A phenylalanine on one of the helices of the Spirochaetia holo-[acyl-carrier-protein] synthase marked the site studied here, where nonpolar side chains lay among several arginines. The starting design, a 64-residue minibinder, reached this aromatic ring with both of its first two helices. All structures and binding effects described here were computed, and none is an experimental finding.

Target sequence: MIYGIGVDIVDIERMNDSHMTPFVINRLFHPVEIENIPQQGKEAYLASRFAAKEAFVKALHTGFRKIAPRDICVVNDELGRPHYIFSDNVKDLLPKNLTSIHLSISHEKHIAIAYTVIEASM

Starting binder sequence: DEEDIKDFMVIADMLGKDYKQNYKLMKELYKKSKKSKKLKKEFKEVFNIDKGDEQSKELKKVLQ

Predicted starting complex, target first:
């Protein structure tokens, strides 16, 4: 059963160096995401991660009210597929009957888009 | 600092309306704002701390 669906679009230009100071990055991104910032395509990387965080909190029906963006970590597996790792406070907000969380990310020159489906059983 | 004020504006923009109920994050930003009188004033303006609605009043109590 689908518990929730979320989609978000982020302008890549919002992630430029003048906006993404070390302080801002540390508030919006998980330390693992920060460590993995690529030397090329940094703005698309940050935009895709933030879009994924927005999509998740929309699918969870919470927004960022109880969840800081840095508490949601987006990592890629060895095939390049993205998935979430959560801090404990986020785990406490997941539905108890959770079965799966799906995440897909795509981007172009100007935008990143993320799509999240949260499934739970009866 | 002008960079610190800009940081507050970027964070407010990215979080939208949800920031007033994220007390942990707002406490961290408030600590940063204490670095100067000007920065504390700008924090209050960027985040509408003195708006007078219930959410702003509750946030103000949390930050005290």
């Amino acid at each position: 059963m689908i518990y929730g669906i979320g989609v978000d679009i982020v302008d890549i230009e919002r992630m430029n160096d003048s906006h993404m100071t070390p302080f801002v990055i540390n508030r919006l991104f998980h330390p693992v995401e920060i460590e993995n910032i690529p030397q090329q395509g940094k703005e698309a990387y940050l935009a895709s991660r933030f879009a994924a965080k927005e999509a998740f909190v929309k699918a969870l029906h919470t927004g960022f009210r109880k969840i800081a963006p840095r508490d949601i970590c987006v990592v890629n597996d060895e095939l390049g597929r993205p998935h979430y790792i959560f801090s404990d406070n986020v785990k406490d907000l997941l539905p108890k009957n959770l079965t799966s969380i799906h995440l897909s990310i795509s981007h172009e020159k100007h935008i990143a888009i993320a799509y999240t489906v949260i499934e739970a059983s009866m | 600092d002008e960079e610190d004020i800009k940081d507050f504006m970027v964070i407010a923009d990215m979080l939208g309306k949800d920031y007033k109920q994220n007390y942990k994050l707002m406490k961290e930003l408030y600590k940063k704002s204490k670095k100067s009188k000007k920065l504390k004033k700008e924090f209050k303006e960027v985040f509408n701390i003195d708006k007078g609605d219930e959410q702003s009043k509750e946030l103000k109590k949390v930050l005290q």

That ring was the target's Phe23. The binder's first helix lay along it and Val24, extending to the target's Leu28 and Phe50, while the second helix met the target's Arg27 and the loop bearing Phe64 and Arg65. Each candidate was made from, and compared with, the best design so far, called the template.

In the presence of D7N+F47L+G52P, predicted binding appeared enhanced. Asn7 in the first helix kept the hydrogen bond that aspartate had made to the target's Thr21. Positions 47 and 52, in the third and fourth helices, had lacked steady contacts. Now Leu47 rested on the target's Phe23, Pro52 lay against its Phe64 and Arg65, and the backbones of Leu47 and Ile49 hydrogen-bonded to its Arg27. The pose shifted, and the binder's Asp13 lost a salt bridge to the target's Arg14. Recruiting a new stretch of binder probably outweighed such losses, though no single edit could be credited. This candidate became the template.

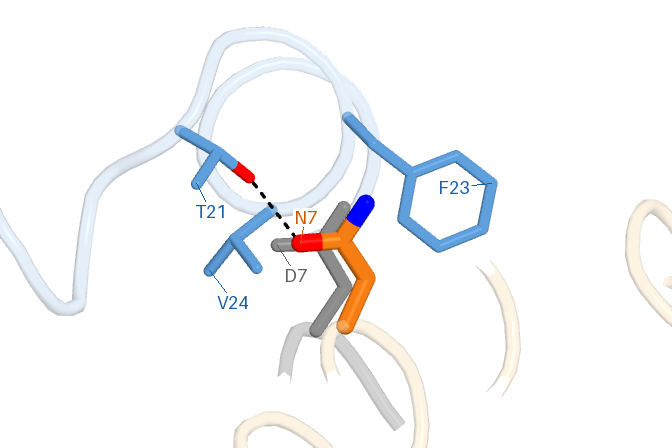
D7N beside the target's Thr21, Phe23 and Val24, with the old side chain in gray, the new one in orange and target residues in blue. Here and below, any dashes link polar atoms that lie close in one sampled model; a bond that most other predictions lack is treated as absent in the text.

Here N7G+F8V+D50E lowered predicted binding. Gly7 had no side chain to bond with the target's Thr21 and only grazed Phe23 and Val24, although Val8 gained a contact with Phe23. In the binder's loop, Glu50 paired with the target's Arg70, whereas aspartate had paired with Arg27, and neighboring Lys51 lost its salt bridge to the target's Asp71. Either the stripped side chain or the rearranged charges could have been responsible.

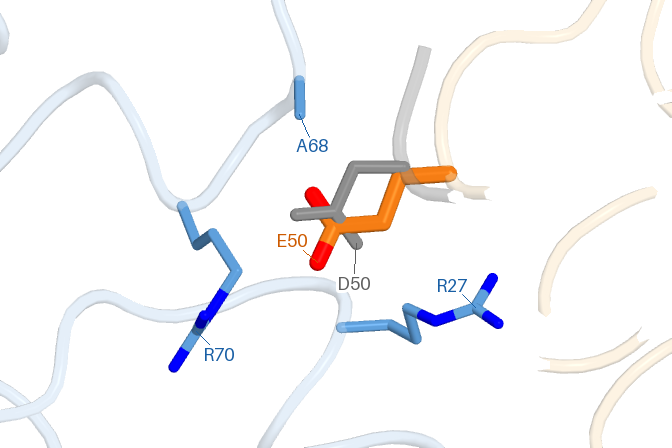
D50E with the target's Arg27, Ala68 and Arg70.

Binding was next examined for I11S+D13F+D53E, and the computed result was a large loss, with no reliable pose. The binder's Ile11 had covered the target's Phe23, Val24 and Arg27, a job for which small, polar serine seemed poorly suited. Asp13 had only brushed the target's Arg14, and Asp53 had leaned on its Arg65. Position 11 was thus the likeliest cause, but it was not tested alone.

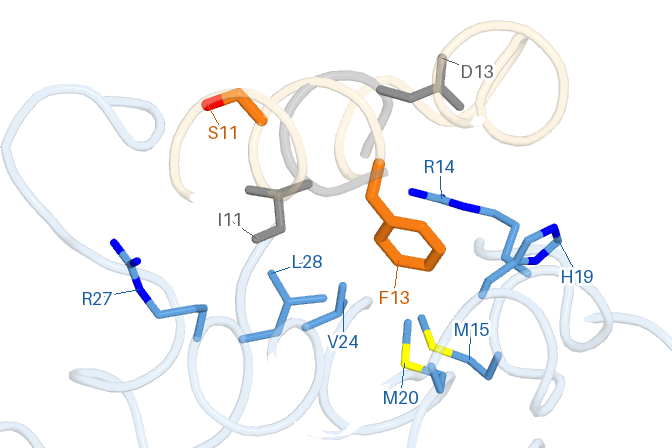
D13F and I11S near the target's Arg14, Val24, Arg27 and Leu28.

The effect of D50I was a steep fall in predicted affinity, and the binder could no longer be placed with confidence. Its Asp50 had formed a salt bridge with the target's Arg27 and touched Ala68. Isoleucine offered no charge to this arginine-flanked pocket, and its branching may also have strained the loop. As a lone edit, it showed how sensitive position 50 was.

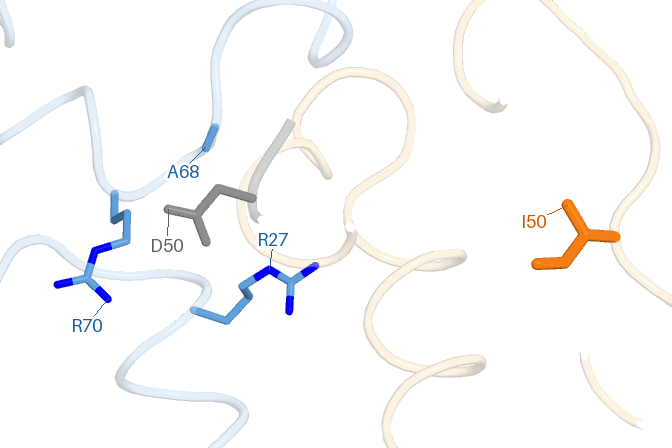
D50I laid onto the template's pose, with the target's Arg27, Ala68 and Arg70.

With F8H+D13P+K51A on the binder, modelled affinity decreased sharply and no dependable pose emerged. Phe8 and Asp13 had made only glancing contacts, but proline within the first helix would remove a backbone hydrogen bond and could bend it. Alanine, meanwhile, could not reproduce Lys51's salt bridge to the target's Asp71 or its long contact with Lys66. Damage to the helix and to the interface could not be told apart.

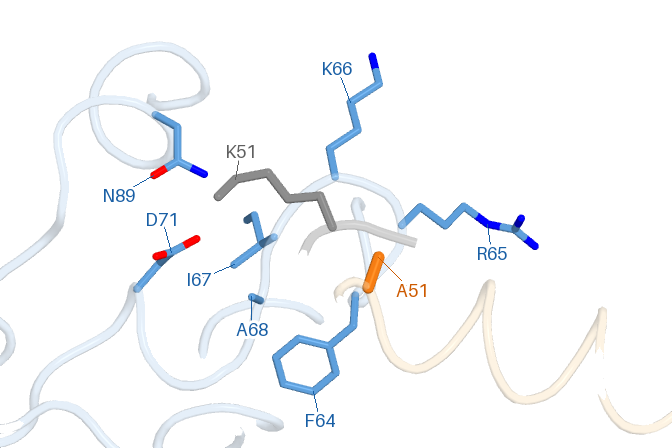
K51A beside the target's Lys66, Ala68 and Asp71.

The model indicated that V10Q+D50Y greatly weakened the interface, leaving the pose unresolved. The binder's Val10 had fitted against the target's His19 and Val24, where glutamine would be longer and more polar. Tyrosine removed the negative charge facing the target's Arg27, and the isoleucine result suggested that this edit alone might have been enough.

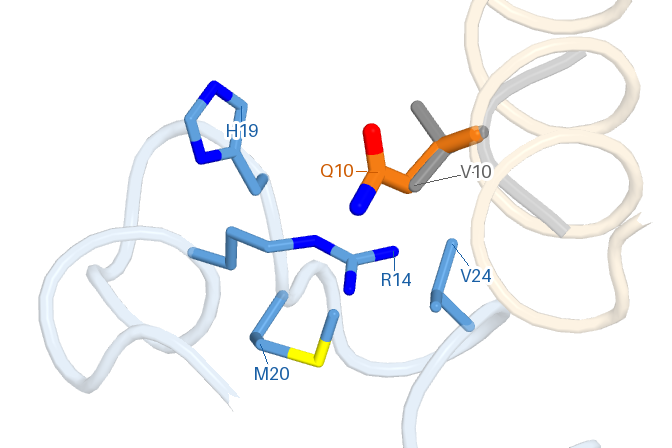
V10Q near the target's His19, Met20 and Val24.

In the presence of D50F+K51P+P52N, predicted binding appeared severely diminished, again without a trustworthy pose. These edits rewrote the passage from the binder's loop into its fourth helix. They removed the charges that had paired with the target's Arg27 and Asp71, along with the ring that had lain on its Phe64 and Arg65. Moving the proline one place earlier probably altered the backbone's path as well.

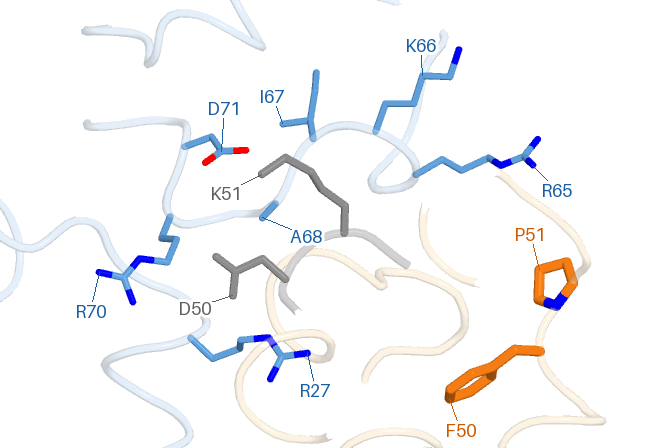
K51P and D50F laid onto the template's pose, near the target's Arg27, Lys66, Arg70 and Asp71.

Here N7Q+M14R lowered computed binding by a wide margin. Gln7 still hydrogen-bonded to the target's Thr21, though it lost touch with Val24. The binder's Met14 had nestled among the target's Met15, Met20, Leu28 and Phe50, and of these the new arginine kept only Phe50. It bonded to the backbone of the target's Arg14 but brought two positive charges close together. A charge in this greasy hollow was the more plausible culprit.

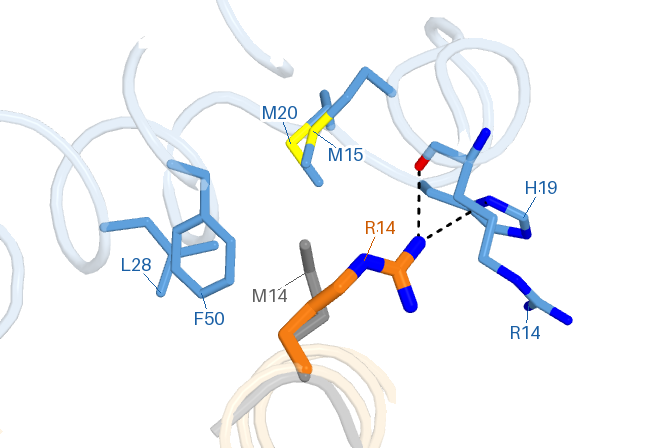
M14R among the target's Arg14, Met15, Met20, Leu28 and Phe50.

For L15N+N48L, the predicted result was a heavy loss relative to the template, and no convincing complex formed. The binder's Leu15 had filled a nonpolar patch made by the target's Leu28, Phe50, Phe64 and Pro69, where an asparagine amide would be expected to find few partners. Asn48 in the third helix had scarcely reached the target, so suspicion fell mainly on position 15.

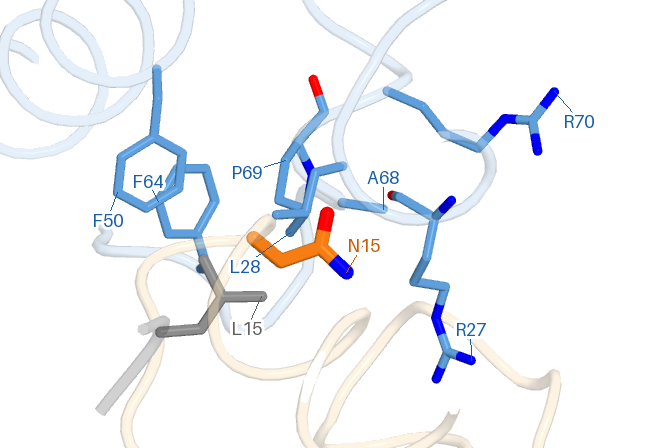
L15N laid onto the template's pose, with the target's Leu28, Phe50, Phe64 and Pro69.

The effect of D18W+D50W was to lower predicted affinity. Trp18 in the second helix spread over the target's Gly63, Phe64 and Arg65, and Trp50 lay on its Arg27 and Ala68, but each replaced a salt bridge. The binder's Lys51 also let go of the target's Lys66 and Asp71. A pose survived without an acid at position 50, perhaps because an indole can lie along an arginine, yet the added surface apparently did not repay the lost charge pairs.

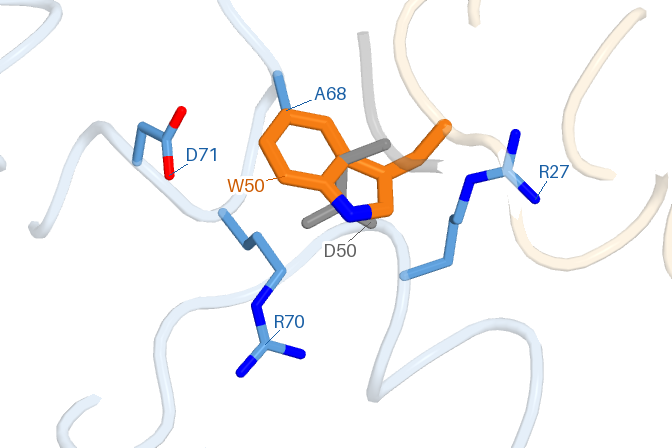
D50W with the target's Arg27, Ala68, Arg70 and Asp71.

With N7D+D18K on the binder, modelled affinity roughly matched that of the template, which was retained. The restored Asp7 bonded to the target's Thr21 just as asparagine had. Lys18 replaced a salt bridge to the target's Arg65 with a close approach of like charges, and the contacts did not explain why this cost so little. Unless the two edits offset each other, neither position depended much on its charge.

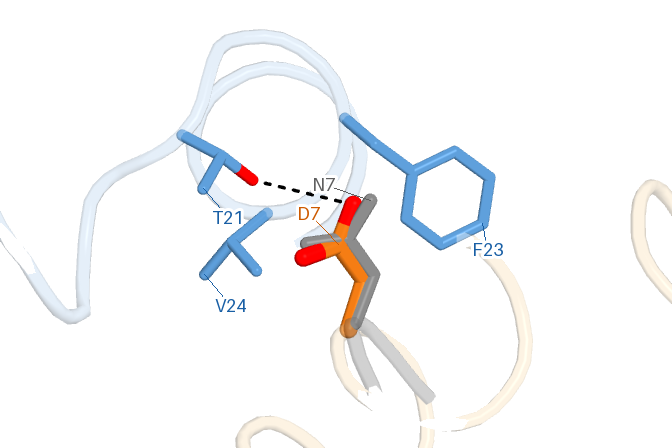
N7D beside the target's Thr21, Phe23 and Val24.

The model indicated that P52N greatly weakened the interface, to the point that the pose became uncertain. The binder's Pro52 had pressed its ring against the target's Phe64 and Arg65 at the start of the fourth helix. Asparagine offered neither that compact nonpolar surface nor proline's restraint on the backbone. This edit alone could therefore have accounted for the earlier D50F+K51P+P52N result.

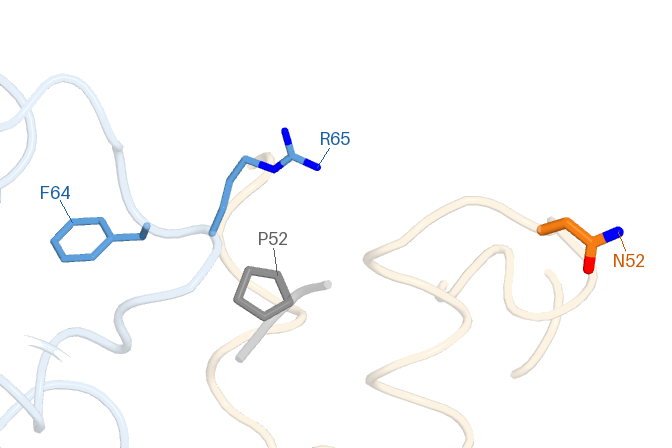
P52N laid onto the template's pose, with the target's Phe64 and Arg65.

In the presence of P52S, predicted binding appeared much diminished, and no firm pose was found. Serine was small, so crowding of the target's Phe64 and Arg65 was an unlikely explanation. Together with the asparagine result and the lack of steady contact from the original glycine, this pointed to proline's ring, its rigidity or both.

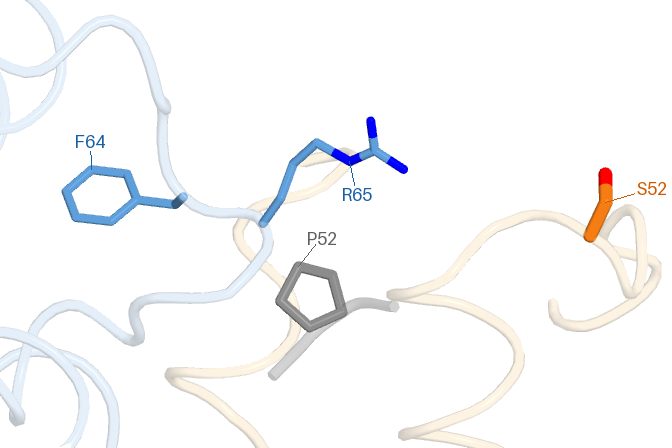
P52S laid onto the template's pose, with the target's Phe64 and Arg65.

Here M14L raised predicted binding. The binder's Leu14 kept the target's Met15 and Phe50, gave up Met20 and Leu28, and gained Arg14, to which the binder's Asp13 again formed a salt bridge. Leucine preserved the nonpolar character that arginine had removed, and being less flexible than methionine, it may have seated the first helix better. The edit was carried into the template.

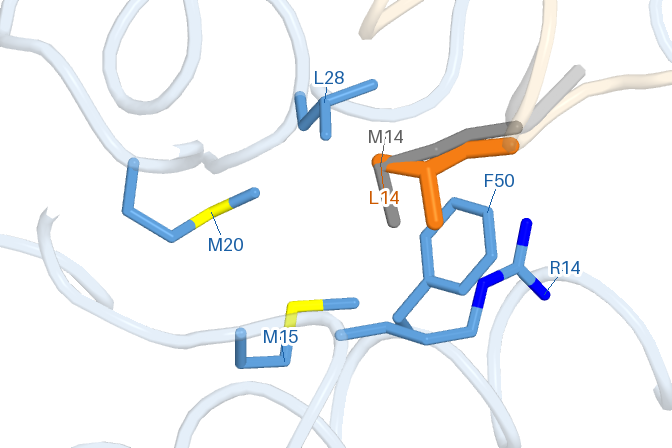
M14L among the target's Arg14, Met15, Met20, Leu28 and Phe50.

When V10T+L15M was examined, the computed result was a gain over the template. Thr10, similar in shape to valine, stayed against the target's His19 and Val24, and the binder's Met15 met the same Phe50, Phe64 and Pro69 as leucine had. The only new feature, the binder's Asp18 nearing the target's Glu54, looked unfavorable, so the contacts did not account for the gain. A subtly closer fit was possible. Both edits were kept.

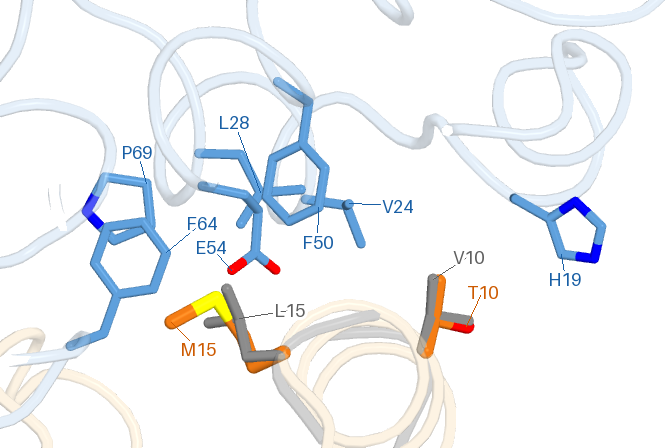
L15M and V10T with the target's His19, Val24, Phe50, Phe64 and Pro69.

The effect of I11L+D50E+D53E was to leave predicted affinity about unchanged. Leu11 traded the target's Val24 for Leu28 while holding Phe23 and Arg27. Glu50 kept the salt bridge that Asp50 by then made with the target's Arg70 but left Arg27 and Ala68, and Glu53 added a bridge to its Arg65. Against that, the binder's Lys51 lost the target's Asp71, and its Leu14 lost the target's Phe50. These conservative exchanges seemed to balance, and the template stayed as it was.

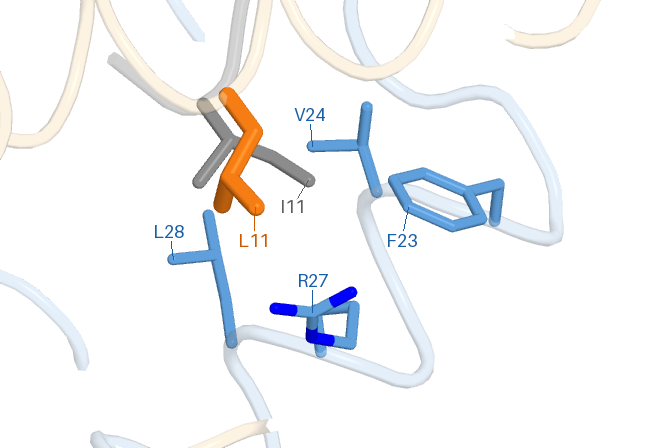
I11L beside the target's Phe23, Val24, Arg27 and Leu28.

With L14E+K51W on the binder, modelled affinity dropped far below the template's, and no credible pose remained. Glutamate put a charge where leucine had lain against the target's Met15 and Phe50, and the nearby Arg14 evidently did not rescue the candidate. Tryptophan removed the binder's salt bridge to the target's Asp71. Either edit could have done harm, although the first echoed the result with arginine at position 14.

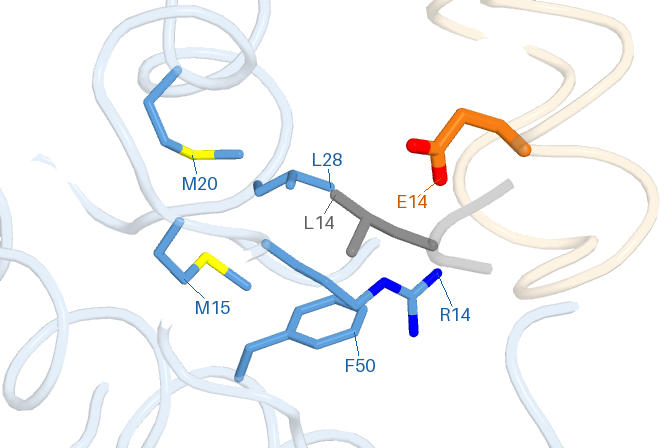
L14E laid onto the template's pose, with the target's Arg14, Met15, Leu28 and Phe50.

The model indicated that Y19F+I49F markedly weakened the interface. The binder's Tyr19, in the second helix, had hydrogen-bonded to the target's Arg27, as had the backbone of Ile49 in the loop, and neither phenylalanine held a steady contact. The pose shifted and regained some contacts of the starting design, while Leu47 left the target's Phe23 and Arg27 and the binder's Met15 left its Phe50. The missing hydroxyl, the bulkier loop residue or both had probably undone the bonds around Arg27.

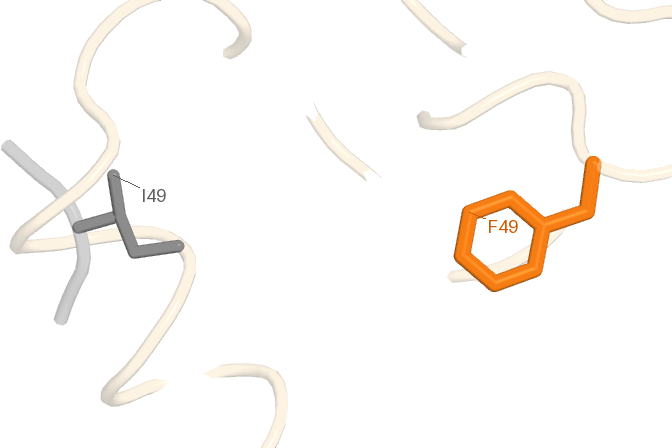
I49F, with the old binder laid onto the new pose and no target residue close enough to be drawn.

The best design overall was the template carrying D7N+V10T+M14L+L15M+F47L+G52P. Its predicted binding was far better than that of the starting design, and its interface was modelled with confidence.

Final binder sequence: DEEDIKNFMTIADLMGKDYKQNYKLMKELYKKSKKSKKLKKEFKEVLNIDKPDEQSKELKKVLQ

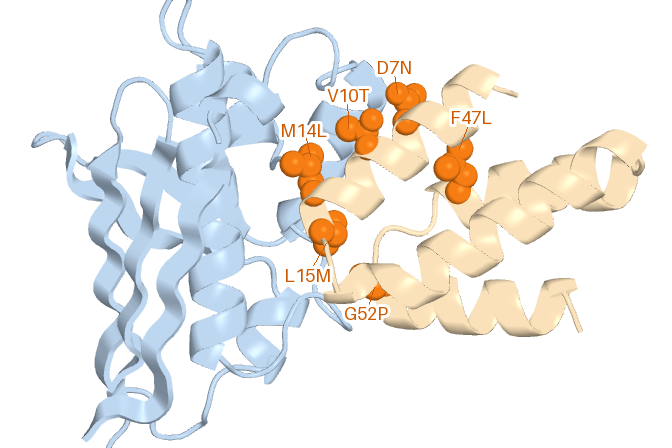
The whole final complex, with the target in pale blue, the binder in pale orange and the side chains that differ from the start as orange spheres.

The predictions favored a binder that covered the target's nonpolar surface, from Phe23 and Val24 to Phe50 and Phe64, with aliphatic side chains from its first helix. These were isoleucine or leucine at position 11, leucine at 14 and methionine at 15, the last introduced together with a compact threonine at 10. Asparagine or aspartate at 7 supplied the hydrogen bond to the target's Thr21. The target's Arg27 was held by the binder's Tyr19 and the backbones of Leu47 and Ile49, with Leu47 also covering Phe23. Along the target's loop and the helix after it, the preferred partners were an acid at binder position 50 near Arg27 and Arg70, lysine at 51 for Asp71, and proline at 52 against Phe64 and Arg65.

The clearest things to avoid, each shown by a lone edit, were isoleucine at 50 and asparagine or serine at 52. On the weaker evidence of combined edits, the predictions also disfavored charges at 14, small polar residues at 11 or 15, aromatic rings at 50, proline within the first helix, and changes that disturbed the hydrogen bonds to the target's Arg27.